The target is a tetratricopeptide repeat-containing protein from Streptomyces.

Target sequence: METAVQSCRTAGPGAPAGVRALLYGRLAWAYAAAGNVSETERALNTAEAVLGEAGGVPEPDWATWDGNGLQIMTARCWTELRRPLRAIPVLEDVLARYDDTHARDKSLYLSWLADSYLAAGEIEQAATTADRVLELSAGVASVRPRRRIAPVLQGLSAHRTVPAVAEALDRAGG

Starting nanobody, numbered sequentially along the chain: DVQLQASGGGSVQAGGSLRLSCVASQNISNFFAVGWYRQVPGSQRERVALIIRSRPNYAGSVEGRFTISRDNAKNSIYLQMNNLKPEDSAVYYCRAISDSDYWGQGTQVTVSS

Co-folded model of the target and the binder:
């Protein structure tokens, strides 16, 4: 928290828009991790406003903070804050731009989507999405998507009579 | 409780245009997201166009052909659909998202070859 607030203060208005937006995104995450819905929303809105100041300047892929970076952080924050109705539409939009050649990132974002579907009570969609995470993560070196999906699979275990749940749990066992 | 009333659907030949309207029963200007989904029988609803906060977002299949807009004074959301294709045939549903999720009743769009 303190480091994120301090970084925003020291950057000042003279820093490039992408840098300022990144710092407000980090601030939003710090507030989300602390459970502060109001400050998270304010920080995300500030990051969006700062990116709008760039005036449509092309954003290179090497920068982590552009329109995609803001959407990813937005989805992460609302997933953490257990606001699935906010997280789901953002995640669906982000994921529409990813194919399977980006398996590491895609599987992580799908894990957030599965978690949000579960939190929203969308059991079949949560299970189908979790199964997809397991499939994609089988070829990925990172343990992060598998670690992230484990609590979702545990929450789904109460719904084994739903075929999609049974399939996802079977894949997890294999 | 927010009620959404969708209208503007109909039949049109390929290459034609339609404009969908969705009127909300109360002010939705501060809602997190508003927009349009569509559904073909036997499939899940899919996103067509959504304004998330202030930024419009489009499905790839409609980008460049469809334009979403809103009129906050009229509590209305619009979808301008140009250069329609047979694969655009579906029931179109408007949606508004706050801390609750609201759907319109749908309006049928049919595009013939």
């Amino acid at each position: 928290m303190e480091t994120a607030v301090q970084s925003c203060r020291t950057a000042g208005p003279g820093a490039p828009a992408g840098v300022r937006a990144l710092l407000y995104g980090r601030l939003a995450w710090a507030y989300a991790a602390a459970g502060n819905v109001s400050e998270t929303e304010r920080a995300l809105n500030t990051a969006e406003a700062v990116l709008g100041e760039a005036g449509g300047v092309p954003e290179p892929d090497w920068a982590t903070w552009d329109g995609n970076g803001l959407q990813i952080m937005t989805a992460r924050c609302w997933t953490e804050l257990r606001r699935p109705l906010r997280a789901i539409p953002v995640l669906e939009d982000v994921l529409a731009r990813y194919d399977d050649t980006h398996a590491r990132d895609k599987s992580l974002y799908l894990s957030w989507l599965a978690d949000s579907y579960l939190a929203a009570g969308e059991i079949e969609q949560a299970a189908t999405t979790a199964d997809r995470v397991l499939e994609l993560s089988a070829g990925v070196a990172s343990v992060r998507p598998r670690r992230r999906i484990a609590p979702v699979l545990q929450g789904l275990s109460a719904h084994r009579t739903v075929p999609a749940v049974a399939e996802a749990l079977d894949r997890a066992g294999g | 409780d927010v009620q959404l009333q969708a209208s503007g659907g109909g039949s049109v030949q390929a290459g034609g245009s339609l404009r969908l309207s969705c009127v909300a029963s109360q002010n939705i200007s501060n809602f997190f997201a508003v927009g349009w989904y569509r559904q073909v029988p036997g499939s899940q609803r899919e996103r067509v166009a959504l304004i998330i906060r202030s930024r419009p977002n489009y499905a790839g299949s409609v980008e460049g052909r469809f334009t979403i807009s809103r009129d906050n004074a009229k509590n209305s959301i619009y979808l301008q659909m140009n250069n329609l294709k047979p694969e655009d045939s579906a029931v179109y549903y408007c949606r508004a998202i706050s801390d609750s999720d609201y759907w319109g009743q749908g309006t049928q769009v049919t595009v013939s070859s």

All structures and effects on binding described here come from computer prediction, and none has been measured at the bench.

The first design makes the swap R55G in the binder's CDR2, where the arginine only brushes target E48 and G67. Compared with the starting nanobody, the swap is predicted to weaken binding, and the model can no longer place the binder with confidence. Such light contacts hardly explain the loss, though glycine may leave the loop too flexible. The starting sequence remains the template, meaning the best design so far and the base for the next swap.

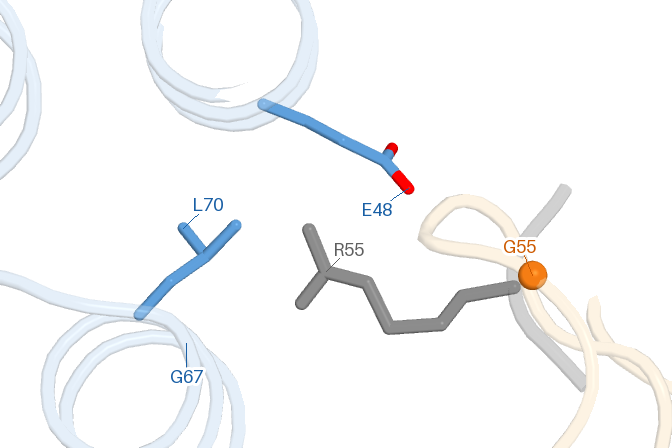
R55G laid onto the earlier design's pose near target E48, G67 and L70, with the old side chain in gray, the new one in orange and target residues in blue. These views use one predicted model apiece and draw its polar contacts as dashes; a bond that most other predictions lack is treated as absent in the text.

In CDR3, D101G removes an aspartate that rests against target L85. This design is expected to be a much stronger binder. The glycine itself only grazes L85, so the gain probably comes from what is taken away: a charged group is costly to hold against a hydrophobic side chain. Glycine may also let the loop bend more comfortably. D101G becomes the template.

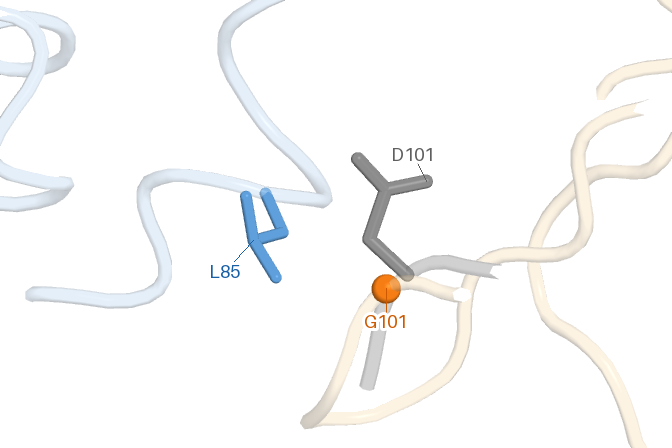
D101G beside target L85.

N30R puts a long, positive side chain into CDR1, in place of an asparagine that has no steady contact with the target. Predicted binding is essentially unchanged. The arginine finds no lasting partner either, which suggests that this position lies outside the interface. The template keeps N30.

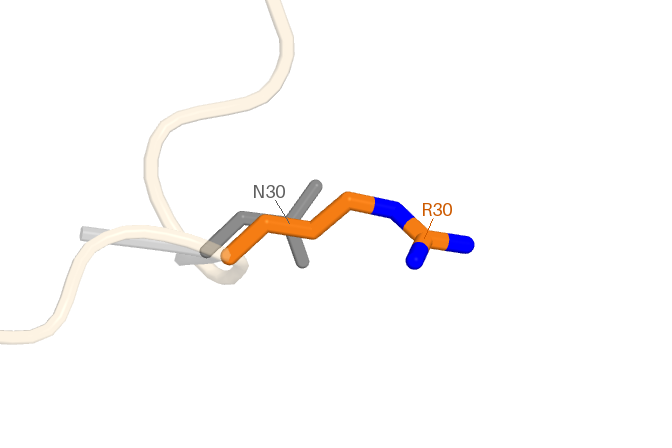
N30R, with no target residue close enough to be drawn.

G101Y places an aromatic ring where the template's glycine lightly touches target L85. The binder is predicted to bind more weakly. This is despite added contact, since the tyrosine lies against L85 and binder F32 now reaches target P89. Aspartate and tyrosine both make more contact with L85 than glycine does, and both fare worse, so small size or backbone freedom seems to matter more here than covering the leucine. G101 stays.

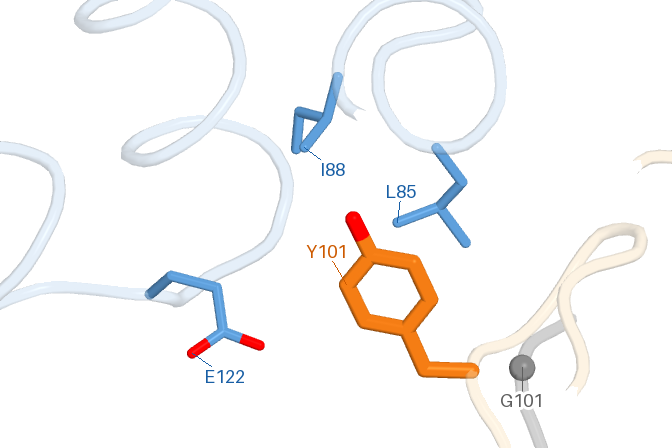
G101Y with target L85, I88 and E122.

R53N/S100P changes two loops at once. In CDR2, R53 forms salt bridges with target E41 and E48 and a hydrogen bond with N45, while in CDR3, S100 just skims target L85. The pair is predicted to weaken binding sharply, and no reliable binding position emerges. Asparagine lacks both the charge and the reach of arginine, and proline could distort CDR3, but this design cannot separate the two effects. Neither swap is kept.

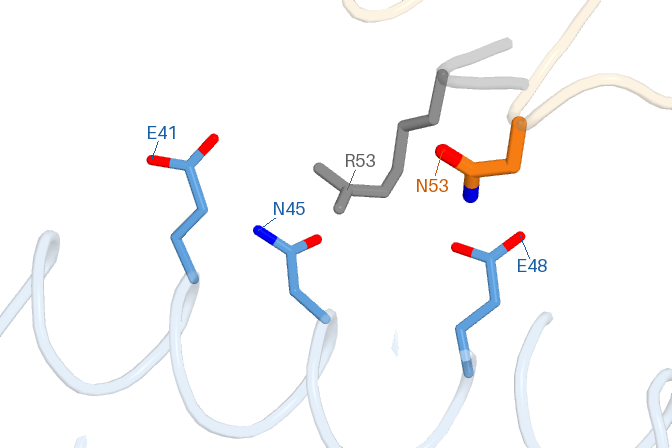
The R53N swap with target E41, N45 and E48.

I97W enlarges a CDR3 side chain that sits against target L85. The result is expected to be a weaker binder than the template. The tryptophan touches both L85 and P89, and other contacts appear: binder F32 and A33 meet target P89, and binder Y37 meets target E92. These additions do not account for the decline. Possibly the bulky ring shifts the binder into a less favorable fit, and the template retains I97.

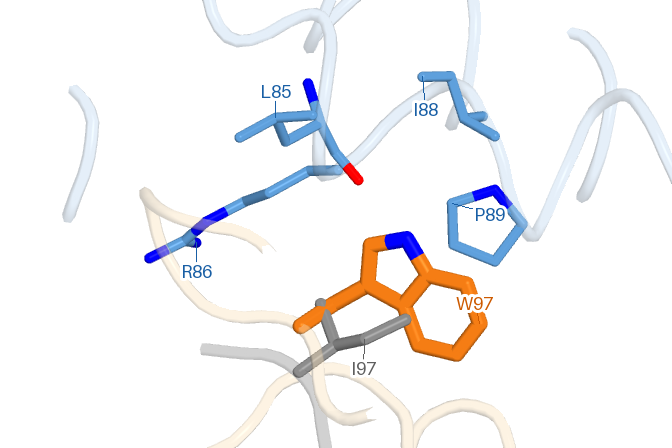
I97W with target L85, R86, I88 and P89.

F32M/S98G alters CDR1 and CDR3 together. The ring of F32 nestles against target W78, R86 and V90, whereas S98 has only a faint contact with target R86. Binding is predicted to be far weaker, and the model loses a well-defined complex. A flexible methionine may be a poor substitute for a flat ring on this largely hydrophobic patch, and glycine may loosen CDR3. Either or both could be responsible, and the template is unchanged.

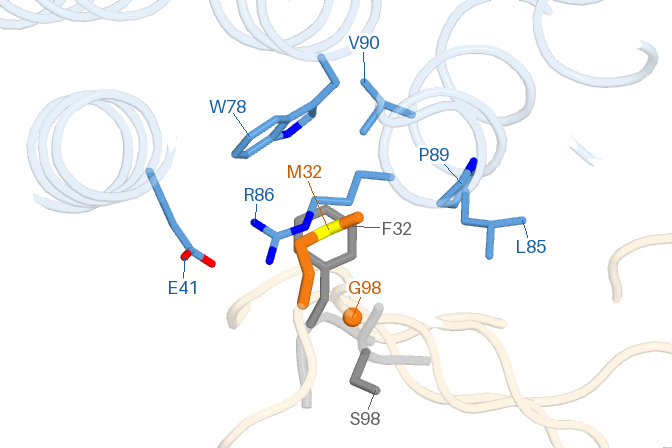
F32M/S98G with target E41, W78, L85, R86, P89 and V90.

R53F, made alone, replaces the arginine that pairs with target E41 and E48 and hydrogen-bonds to N45. It is predicted to weaken binding greatly, leaving the placement of the binder uncertain. Phenylalanine offers bulk but neither a positive charge nor a hydrogen-bond donor in its side chain, so it probably leaves this acidic, polar patch without a partner. R53 stays.

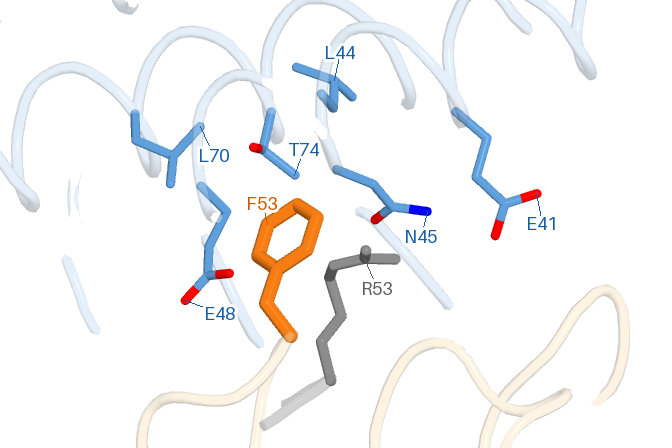
R53F with target E41, L44, N45, E48, L70 and T74.

D99L exchanges a charged CDR3 residue for a hydrophobic one of similar size. In the template, the aspartate makes salt bridges with target R83 and R86. The design is expected to be a far weaker binder, and the model cannot settle on how it docks. Leucine has no way to balance those arginines, so the loss of charge pairing is the likely cause. The template keeps D99.

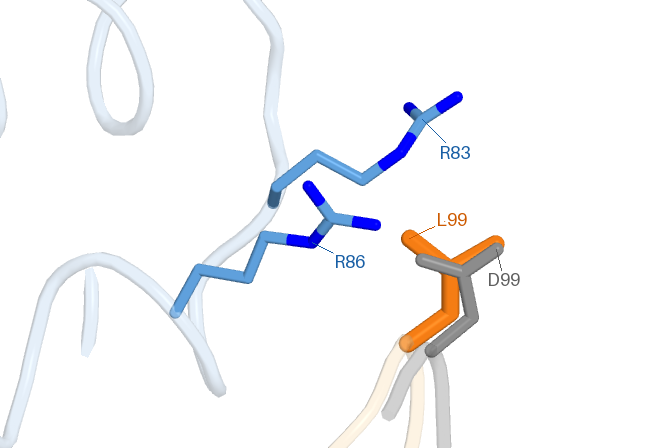
D99L laid onto the earlier design's pose, with target R83 and R86.

S98N/S100I replaces the serines on either side of D99, of which S98 lightly touches target R86 and S100 lightly touches target L85. Together the swaps are predicted to strengthen binding. N98 now forms a hydrogen bond with R86, while I100 still only grazes L85. The new bond is a plausible source of the gain, since an amide oxygen is a good acceptor for arginine, but neither swap is tried alone and isoleucine may contribute too. Both join D101G in the template.

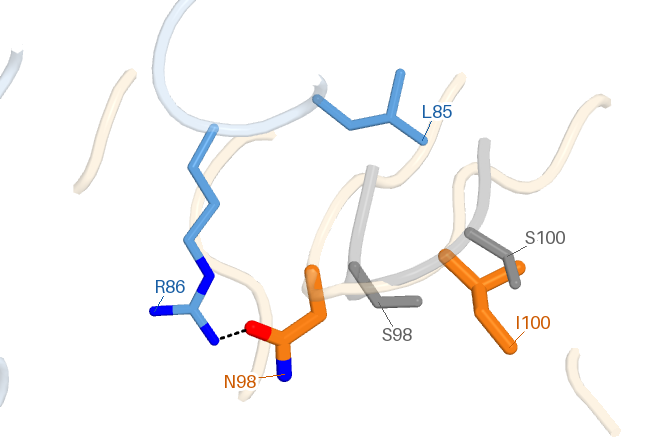
S98N/S100I with target L85 and R86.

Back in CDR2, I52R introduces a charge where isoleucine lies against target P89 and V90. This binder is predicted to bind much more weakly, with no dependable docked arrangement. Proline and valine present a nonpolar surface that suits isoleucine and would do little to compensate a buried charge. Repulsion from the nearby target R86 may add to the cost. I52 is retained.

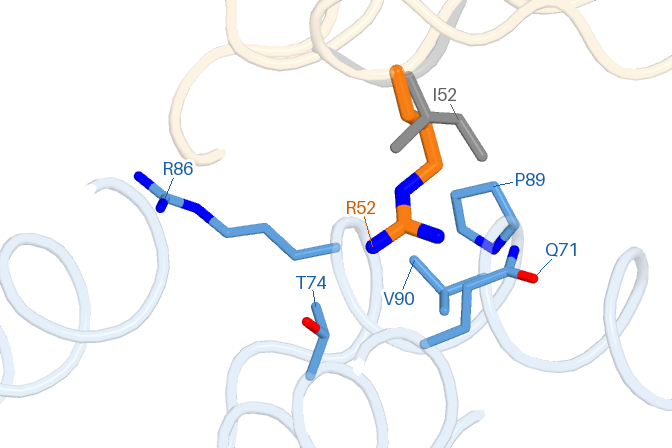
I52R laid onto the earlier design's pose, with target Q71, T74, R86, P89 and V90.

R53L puts an aliphatic side chain at a position where, in the current template, arginine lies along target E48, forms a salt bridge with it and hydrogen-bonds to target T74. A much weaker binder is expected, and again the complex is poorly defined. Leucine might mimic the arginine's hydrocarbon stem, but not its charged tip. Every replacement tried here removes that charge, and the salt bridge to E48 persists as the arginine's other partners vary, so this pairing looks central. The template holds on to R53.

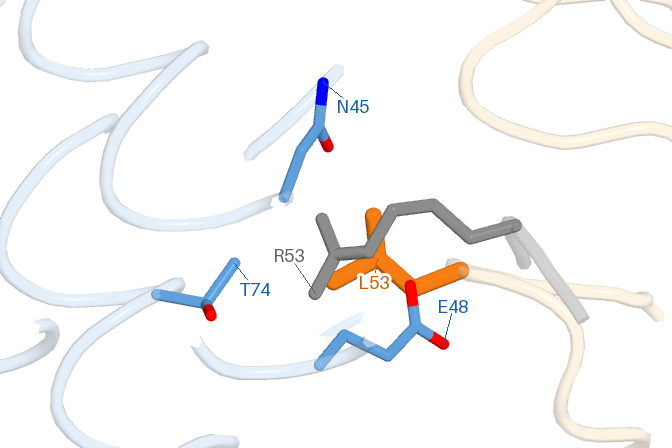
R53L with target N45, E48 and T74.

N98W sets a large ring in place of the CDR3 asparagine that hydrogen-bonds to target R86. The swap is predicted to weaken binding. Tryptophan makes only glancing contact with target E41 and R86, and the hydrogen bond is gone. This supports the idea that a compact polar group serves R86 better than bulk does, and N98 stays.

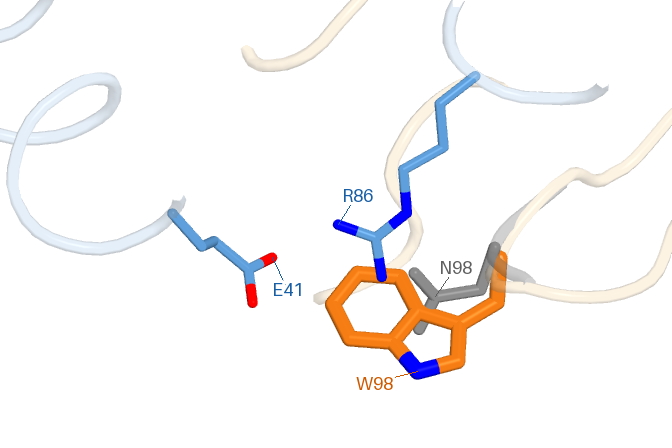
N98W with target E41 and R86.

S54T adds a methyl group to the CDR2 serine that hydrogen-bonds to target E48. The binder is predicted to bind about as tightly as the template. Threonine makes the same hydrogen bond, so the hydroxyl appears to be what counts, with the methyl neither helping nor hindering. The template keeps S54.

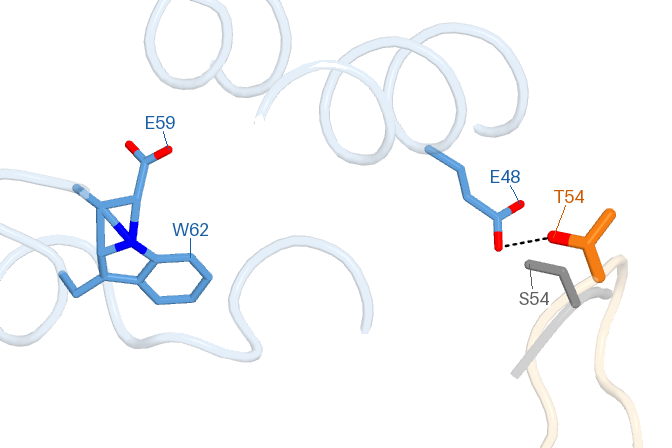
S54T with target E48, E59 and W62.

N57V replaces a polar CDR2 side chain that leans on target D93 with a branched, nonpolar one. This design is predicted to bind more tightly. Valine keeps the contact with D93, and nearby, binder R55 now lies against target Q71 and hydrogen-bonds to it. The benefit may therefore be indirect, with the more conformationally restricted valine setting the loop so that R55 is better placed. N57V is carried forward.

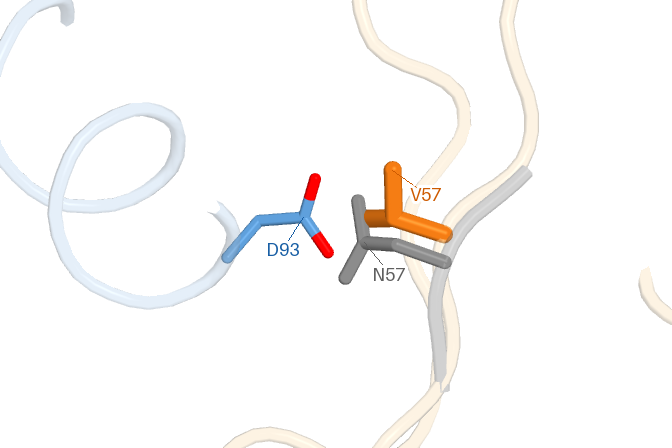
N57V beside target D93.

The best design overall is N57V/S98N/S100I/D101G, which is expected to be a much stronger binder than the starting nanobody and has a confidently modelled interface.

Final sequence: DVQLQASGGGSVQAGGSLRLSCVASQNISNFFAVGWYRQVPGSQRERVALIIRSRPVYAGSVEGRFTISRDNAKNSIYLQMNNLKPEDSAVYYCRAINDIGYWGQGTQVTVSS

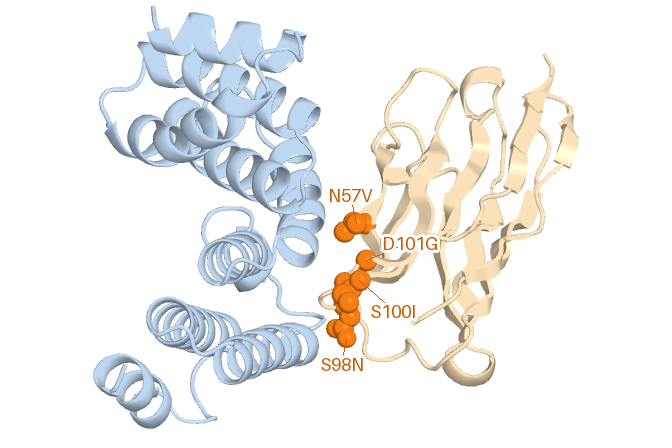
The whole final complex, with the target in pale blue, the binder in pale orange and the side chains that differ from the start as orange spheres.

For this target, the predictions favor a binder with complementary charges on either side of a hydrophobic patch. On the acidic side, binder position 53 needs arginine's positive charge and reach to pair with target E48 and hydrogen-bond to N45, supported by a serine or threonine hydroxyl at position 54. On the basic side, position 99 needs an acidic residue for target R83 and R86, and asparagine at position 98 adds a hydrogen bond to R86.

The hydrophobic patch is best served by nonpolar side chains: isoleucine at binder position 52 against target P89 and V90, and isoleucine at 97 against L85. F32 covers target W78, R86 and V90, although its role is not tested in isolation, and neither is that of I100. Glycine is preferred at position 101 and valine at 57. Binder R55 is worth keeping, as in the final model it bonds to target Q71 and forms a salt bridge with D93, despite lying near the like charge of target R97. Framework Q44 also touches target Q125, but is never varied.

The predictions argue against removing the charge at binder position 53 or 99, introducing arginine at 52, or placing glycine at 55. They also disfavor large aromatic residues at 97, 98 and 101, even where these add contact with the target.